# Mutations in a minibinder designed against the KH domain of ribosomal protein uS3

Target sequence: VRKFVKTKLQQAGVPKVEIERAANRVKVSIYAAKPGIVIGRGGTEVENLRKQLEAMTGKQVAVNIVEVK

Starting binder sequence: SMSPLGLRLLARIIFELIKADVRSEGLSDRGIAREMAANIRNAVRALGDVSLEEVREAMRERLEELRRSGELDEEEERAYRIAERVRRLLANQ

Folding the sequences together gives this model.
Amino acid sequence: VRKFVKTKLQQAGVPKVEIERAANRVKVSIYAAKPGIVIGRGGTEVENLRKQLEAMTGKQVAVNIVEVK
Amino acid sequence: SMSPLGLRLLARIIFELIKADVRSEGLSDRGIAREMAANIRNAVRALGDVSLEEVREAMRERLEELRRSGELDEEEERAYRIAERVRRLLANQ
């Protein structure tokens, strides 16, 4: 079985994720080498994610994208 | 519908949410798993951007990544077991 080159794929899509909870709020910090990919065109990817998370948690969700080098 | 990247991020966030509940005092493994499974079902039905099977598969992939990446600490091991229970609760329930 042929393996593909994983380092480029890892850098593009392997962010660290942290959760902070306070009162009735959840802050999700996504650490990404390429924030634009996570955000999506016009912010649609990150907004869709936020909506899913609000539906799951029943809380106000903020999604924070942090660029990493 | 949710992109492959979005599904992977969702699975990672679900695991982190479970881990956060594990850090909270007084929550049982079964209680955390039942609540998370119910919340996932409600969100999937309300929004329709993903199927339960897509979420279950994305979670399986994340759990495989965690096992391959190295050692899990005690909180992560507990969260791992809870995530497995969530996946079972989502299957045909």

The target is the type-2 KH domain of small ribosomal subunit protein uS3 from Desulfitobacterium hafniense, and the binder is a helical protein of 93 residues. All structures are computer models, and every effect on binding is predicted from them rather than measured.

The site is a largely nonpolar surface formed by strands and helices of the target. In the starting model, binder helix 1 lies across target V17, I19, V28, I30, I37, L49 and L53, while binder helix 2 rests against target Q52, A55 and M56. At the edges, binder S3 forms a hydrogen bond with target E45, binder R12 forms one with the target backbone, and binder D21 makes a salt bridge with target R21.

Each mutant is built from the working design, the best sequence up to that point, and is compared with it. Mutations always refer to the binder.

## 1. L9W

Against the target, the L9W form is predicted to perform far worse than the working design. Binder L9, in helix 1, sits against target I30 and L49. Tryptophan keeps these partners and also reaches target V17 and V38, but binder R12 loses its packing against target V14, and binder I13 loses target L49. Added contacts from binder M2 to target N48 and from binder L47 to target K51 do not compensate. The indole ring may be too large to fit here without disturbing its neighbors, and L9 is retained.

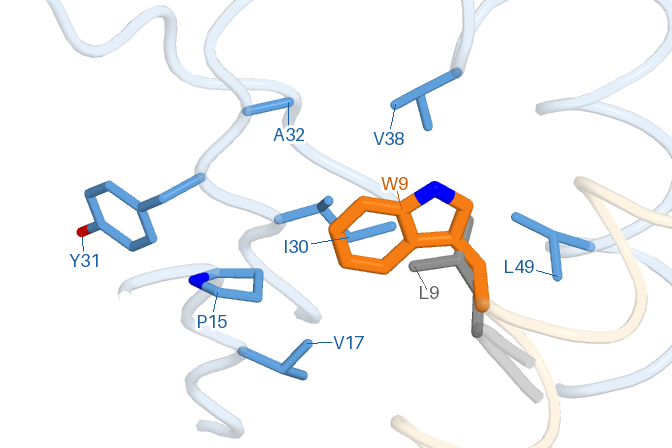
L9W with target P15, V17, I30, Y31, A32, V38 and L49, showing the old side chain in gray, the new one in orange and target residues in blue. The close-ups each come from a single predicted structure, whose polar contacts are dashed; a bond that most other predictions lack is treated as absent in the text.

## 2. L9F

Introduced into the binder, L9F gives a predicted affinity that is severely compromised. Phenylalanine keeps target I30 and gains P15 and V38, but gives up L49, and binder R12 again slips off target V14. Both aromatic replacements are hydrophobic, so the difficulty is probably shape: leucine appears to fit a space that a broad, rigid ring does not. The working design is unchanged.

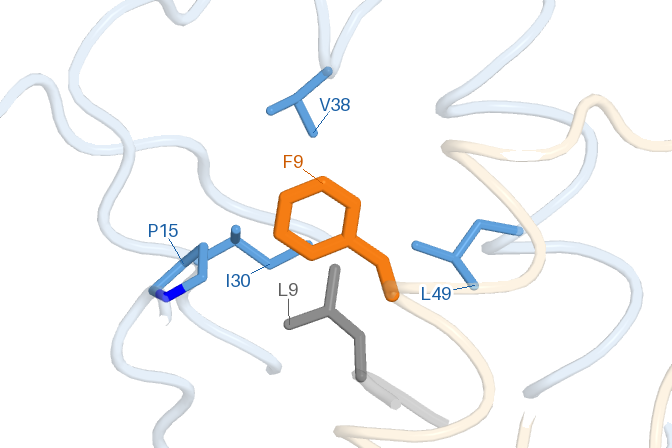
L9F with target P15, I30, V38 and L49.

## 3. A43M

The predicted binding outlook for A43M is positive. In helix 2, binder A43 contacts target A55 and M56. Methionine keeps both and extends to target Q52, while binder D49, in a nearby loop, gains a hydrogen bond to that same glutamine. A long, flexible, nonpolar side chain plausibly covers more of the target helix than a methyl group can, while bending to follow its surface. A43M enters the working design.

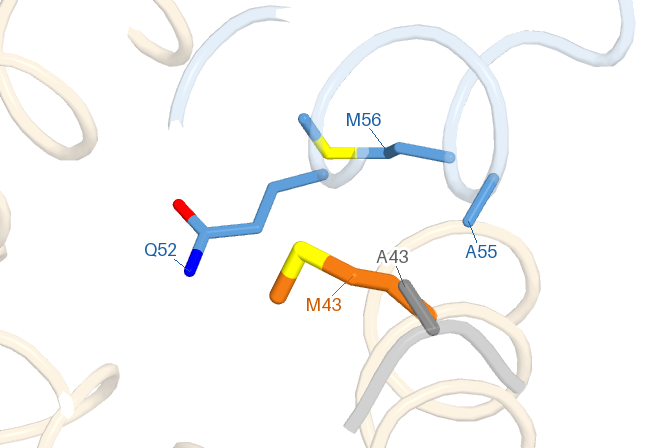
A43M with target Q52, A55 and M56.

## 4. A20K+D21W

Against the target, the A20K+D21W form is expected to perform far worse than the working design. Both positions lie late in helix 1. Binder A20 only grazes target R21, whereas lysine lies along target I19 and forms a hydrogen bond with its backbone. Tryptophan at 21 replaces the salt bridge to target R21 with a marginal contact, and binder R12 loses its packing against target V14. Removing the charge pair is a likely cost, although the two mutations are not tested separately. Neither is kept.

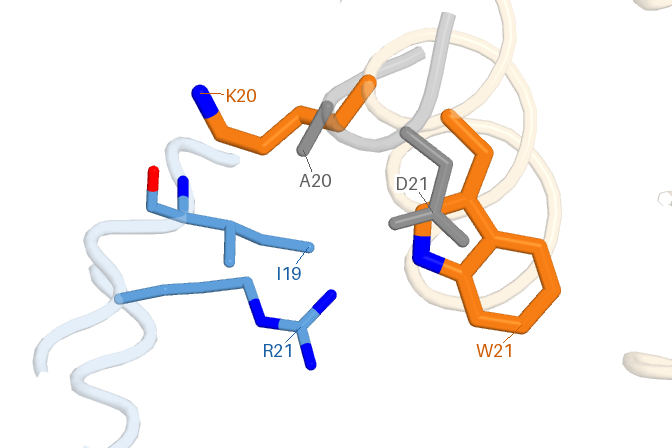
A20K+D21W with target I19 and R21.

## 5. M43Q+L47Q

Introduced together, M43Q+L47Q give a sharply reduced predicted affinity. Binder M43 and L47 lie one turn apart in helix 2, and both contact target Q52 and A55. The glutamines still reach Q52, and the one at 43 keeps target M56, but both lose A55. Glutamine resembles methionine in length, yet its amide is costly to bury without a hydrogen-bond partner. The result suggests that this patch favors nonpolar side chains, without showing which position matters more. M43 and L47 stay.

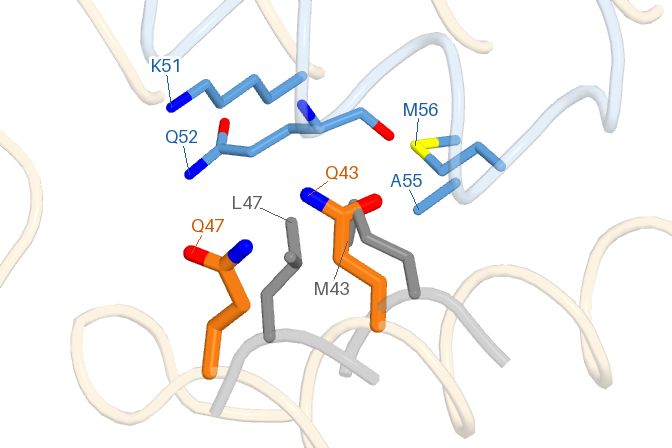
M43Q+L47Q with target K51, Q52, A55 and M56.

## 6. E74A

For E74A, the computed binding outlook is neutral. Position 74 lies in binder helix 4, where neither glutamate nor alanine makes a lasting contact with the target. Removing this charge appears to matter little to the interface, and the mutation is not carried forward.

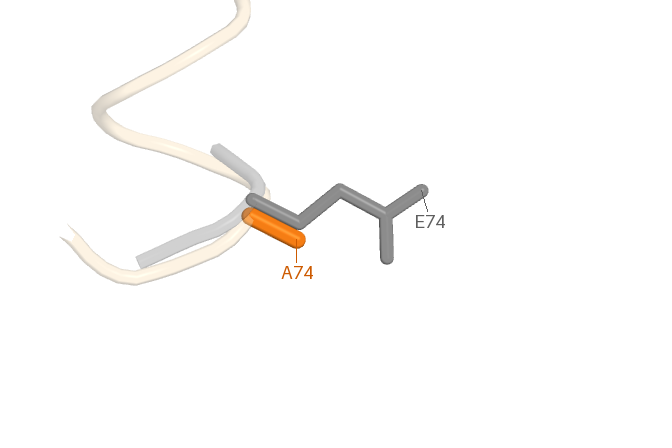
E74A, with no target residue close enough to be drawn.

## 7. L5Y

The L5Y form is predicted to bind less well than the working design. Binder L5, near the start of helix 1, rests on target I37. Tyrosine keeps that contact and adds target V38, and binder I13 gains target V17. However, binder L9 loses target V14, and binder R12 loses its hydrogen bond to the V14 backbone. As at position 9, an aromatic ring reaches more of the target but may unsettle the rest of the helix. L5 is retained.

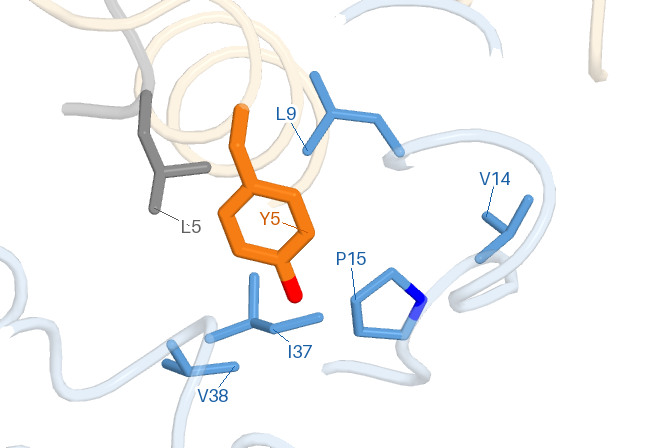
L5Y with target L9, V14, P15, I37 and V38.

## 8. R12E+I40M

Introduced into the binder, R12E+I40M lowers the predicted affinity. Binder R12, in helix 1, lies against target V14 and donates a hydrogen bond to its backbone. Glutamate cannot donate to a backbone carbonyl, and it contacts target V17 instead. In helix 2, isoleucine and methionine at 40 both only brush target M56, while elsewhere binder L5 gains target V38. The larger change in contacts is at 12, where the charge is also reversed, but the loss cannot be assigned to either mutation alone. Both are discarded.

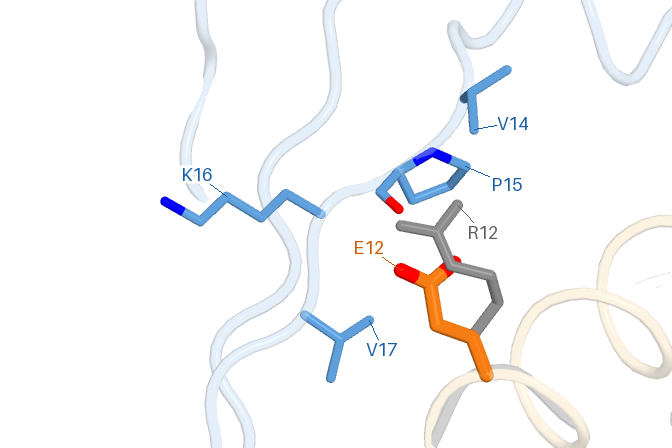
R12E with target V14, P15, K16 and V17.

## 9. S24T

The predicted outlook for S24T is essentially unchanged binding. Position 24 is in the loop after binder helix 1, and neither serine nor threonine engages the target steadily. Binder L9 loses its contact with target V14 at no evident cost, which suggests that this contact is dispensable by itself. The working design keeps S24.

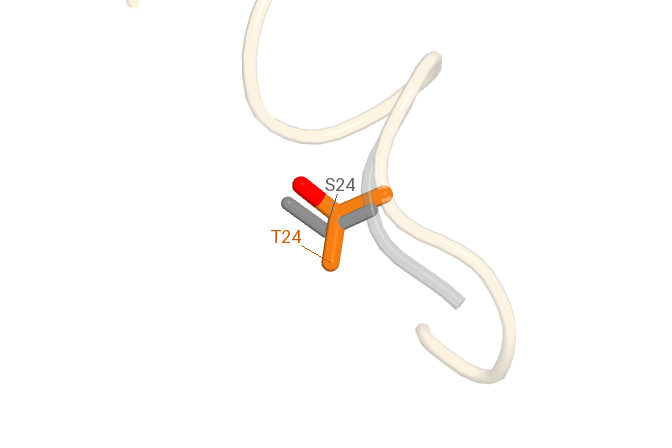
S24T, with no target residue close enough to be drawn.

## 10. R12T+I13T

Against the target, the R12T+I13T form is predicted to perform on a par with the working design. Threonine at 12 exchanges the packing and hydrogen bond at target V14 for contact with V17. Binder I13 lies against target V28, L49 and L53, whereas the smaller threonine keeps only L53 and adds V17.

The binder also shifts on the target. Binder L9 moves from target V14 and L49 to P15 and V38, and binder L10 gains target Q52. This rearrangement may offset the losses, and it indicates that the R12 hydrogen bond is not required in every pose. The pair is not adopted.

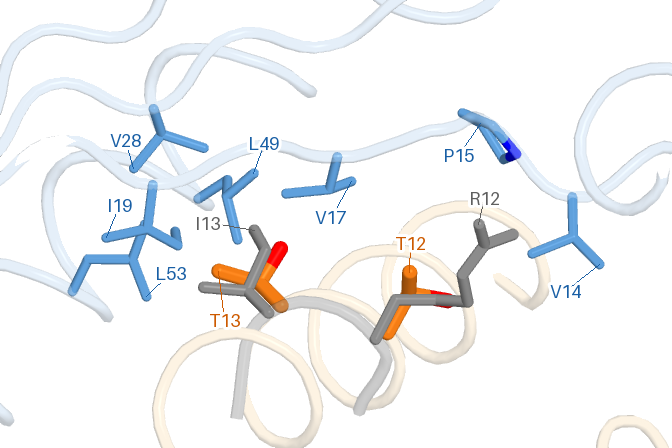
R12T+I13T with target V14, P15, V17, I19, V28, L49 and L53.

## 11. M43F

Introduced into the binder, M43F gives a much weaker predicted affinity. Phenylalanine keeps target Q52 and M56 but, like glutamine at this position, loses A55. The changes extend to the binder's N-terminus, where M2 leaves target Q52 and S3 loses its hydrogen bond to target E45. Binder L9 also trades target V14 for P15. Hydrophobicity alone is apparently insufficient at 43, and the rigid ring may fail to settle where methionine can bend into place. M43 remains.

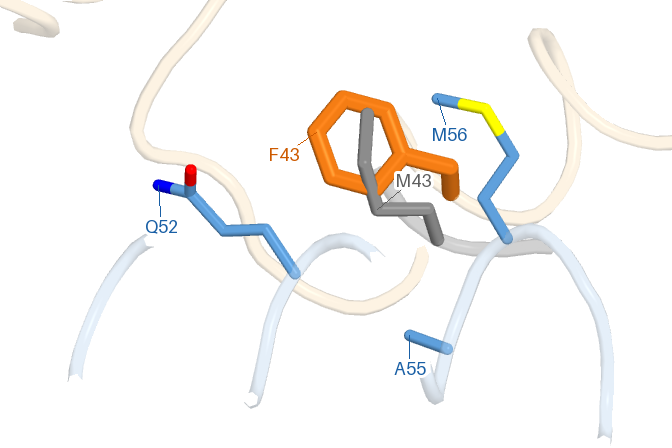
M43F with target Q52, A55 and M56.

## 12. L47W

The computed binding outlook for L47W is strongly negative. Binder L47 bridges target Q52 and A55, whereas tryptophan keeps Q52 and exchanges A55 for K51. Both replacements tried at 47, glutamine and tryptophan, lose A55. A plausible reading is that this small target residue is best covered by an aliphatic side chain of moderate size. L47 is retained.

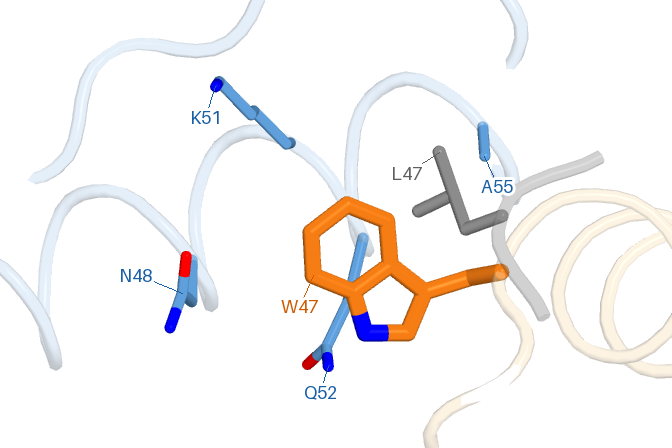
L47W with target N48, K51, Q52 and A55.

## 13. N39G+D49Q

Against the target, the N39G+D49Q form is predicted to perform better than the working design. Binder N39, in helix 2, lies against target M56, whereas glycine only skims A55 and M56. Glutamine at loop position 49 gives up the aspartate's hydrogen bond to target Q52 and retains only faint contact with N48 and Q52.

The gains appear at other positions. Binder I40 now rests on target M56, binder N42 forms a hydrogen bond with the backbone of target A55, and binder L9 meets the target's own L9. Removing the side chain at 39 may let helix 2 sit closer, but neither mutation is isolated, so the credit belongs to the pair. Both join A43M in the working design.

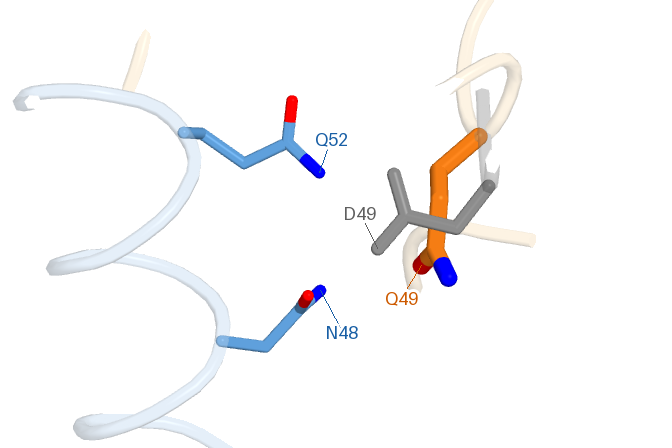
D49Q with target N48 and Q52.

## 14. A20S+E61A

Introduced into the binder, A20S+E61A leaves the predicted affinity about the same. Serine at 20 keeps the contact that alanine now makes with target I19 and adds a hydrogen bond to target R21, as does the backbone of binder L17. Position 61, in helix 3, has no persistent target contact with either side chain. Meanwhile, binder L5 and L9 both lose target L9. The new hydrogen bonds may be offset by this lost packing, or may be worth little in competition with water. Neither mutation is kept.

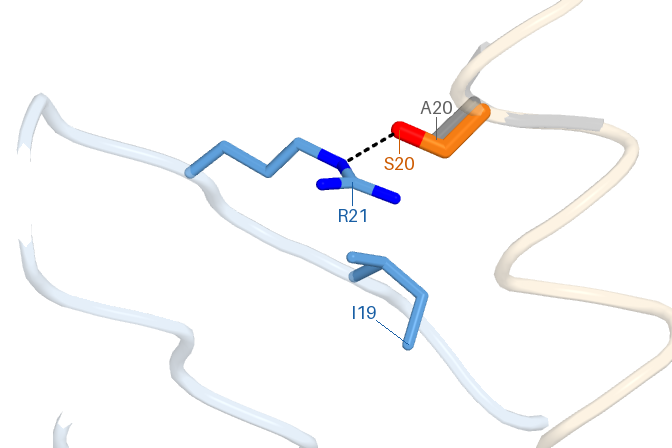
A20S with target I19 and R21.

## 15. E77Q

The predicted binding outlook for E77Q is neutral. Like position 74, position 77 is in binder helix 4 and stays clear of the target with or without its charge. The contact between binder L9 and target L9 disappears without an apparent penalty. E77 stays in the working design.

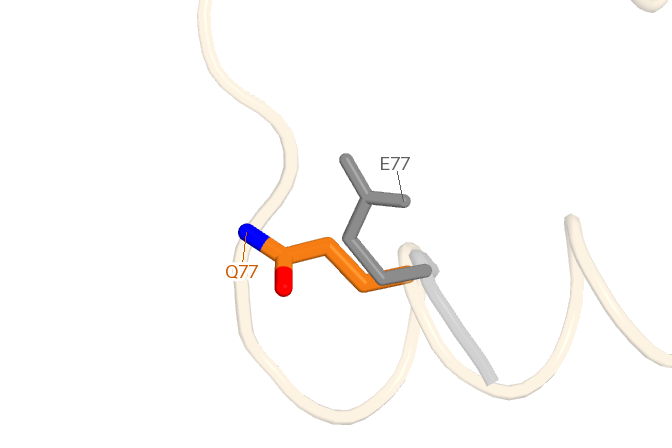
E77Q, with no target residue close enough to be drawn.

## 16. R12E+G39W

The R12E+G39W form is expected to bind far less well than the working design. Glutamate at 12 again exchanges the hydrogen bond to the target V14 backbone for contact with V17. Tryptophan at 39 reaches target M56 and T57, but binder I40 loses M56 and binder N42 loses its hydrogen bond to target A55. In helix 1, binder L9 trades target L9 for P15, and binder I13 gains target V17.

The contacts gained with N39G+D49Q are thus undone, consistent with a bulky residue holding helix 2 away from the target. R12E also appears in another unfavorable mutant, however, so it may share the responsibility. Both mutations are discarded.

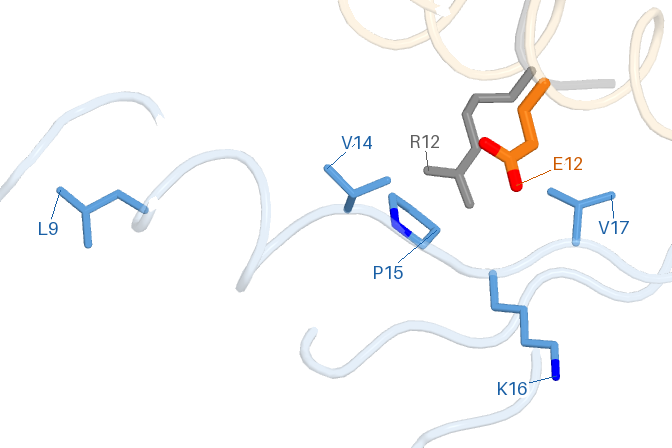
R12E with target L9, V14, P15, K16 and V17.

## 17. G6A

Introduced into the binder, G6A gives a predicted affinity that is conserved. At this helix 1 position, glycine and alanine both make only glancing contact with target E45 and L49. Binder L5 and L9 lose target L9. Alanine generally stabilizes helices relative to glycine, but no net benefit emerges here, and G6 is retained.

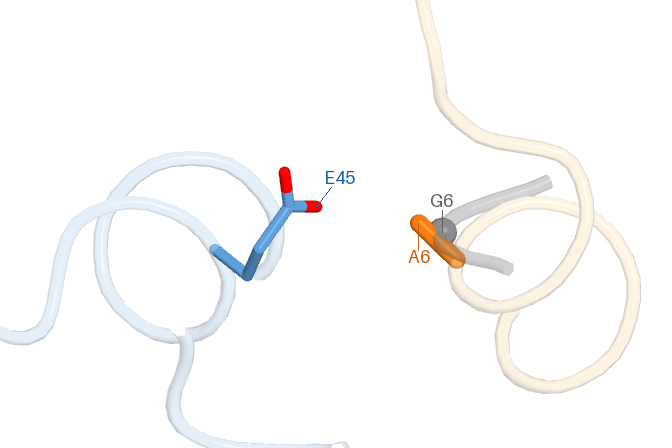
G6A with target E45.

## Final design and target preferences

The best design is that of mutant 13, which carries N39G+A43M+D49Q. It is predicted to bind better than the starting sequence, and its interface is modelled with confidence.

Final binder sequence: SMSPLGLRLLARIIFELIKADVRSEGLSDRGIAREMAAGIRNMVRALGQVSLEEVREAMRERLEELRRSGELDEEEERAYRIAERVRRLLANQ

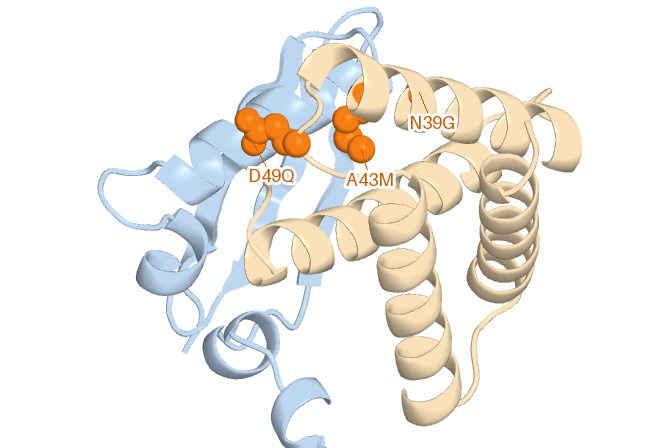
The final complex, with the target in pale blue, the binder in pale orange and side chains that differ from the start as orange spheres.

The predictions favor aliphatic side chains on both contacting helices. In helix 1, binder L5 covers target I37, L9 covers I30 and L49, and I13 covers V28, L49 and L53. Leucine is preferred to the aromatic residues tried at 5 and 9, while threonines at 12 and 13 are tolerated together with a shift in pose. In helix 2, flexible M43 and medium-sized L47 suit target Q52 and A55. Target M56 is surrounded by binder L10, I14, M36, I40 and M43. Glycine at 39 is favored in combination with glutamine at 49.

At the edges, the favored design keeps binder D21 paired with target R21, S3 bonded to target E45, and R12 and N42 bonded to the target backbone. Mutations away from the interface, at 24, 74 and 77, make little predicted difference.

The predictions argue against aromatic rings at 5, 9, 43 and 47, and against a pair of glutamines at 43 and 47. Glutamate at 12 and tryptophan at 21 or 39 also warrant caution, though each is seen only alongside another mutation. On this target, side chains that fit while preserving their neighbors' contacts are generally favored over bulky ones that reach more of the surface.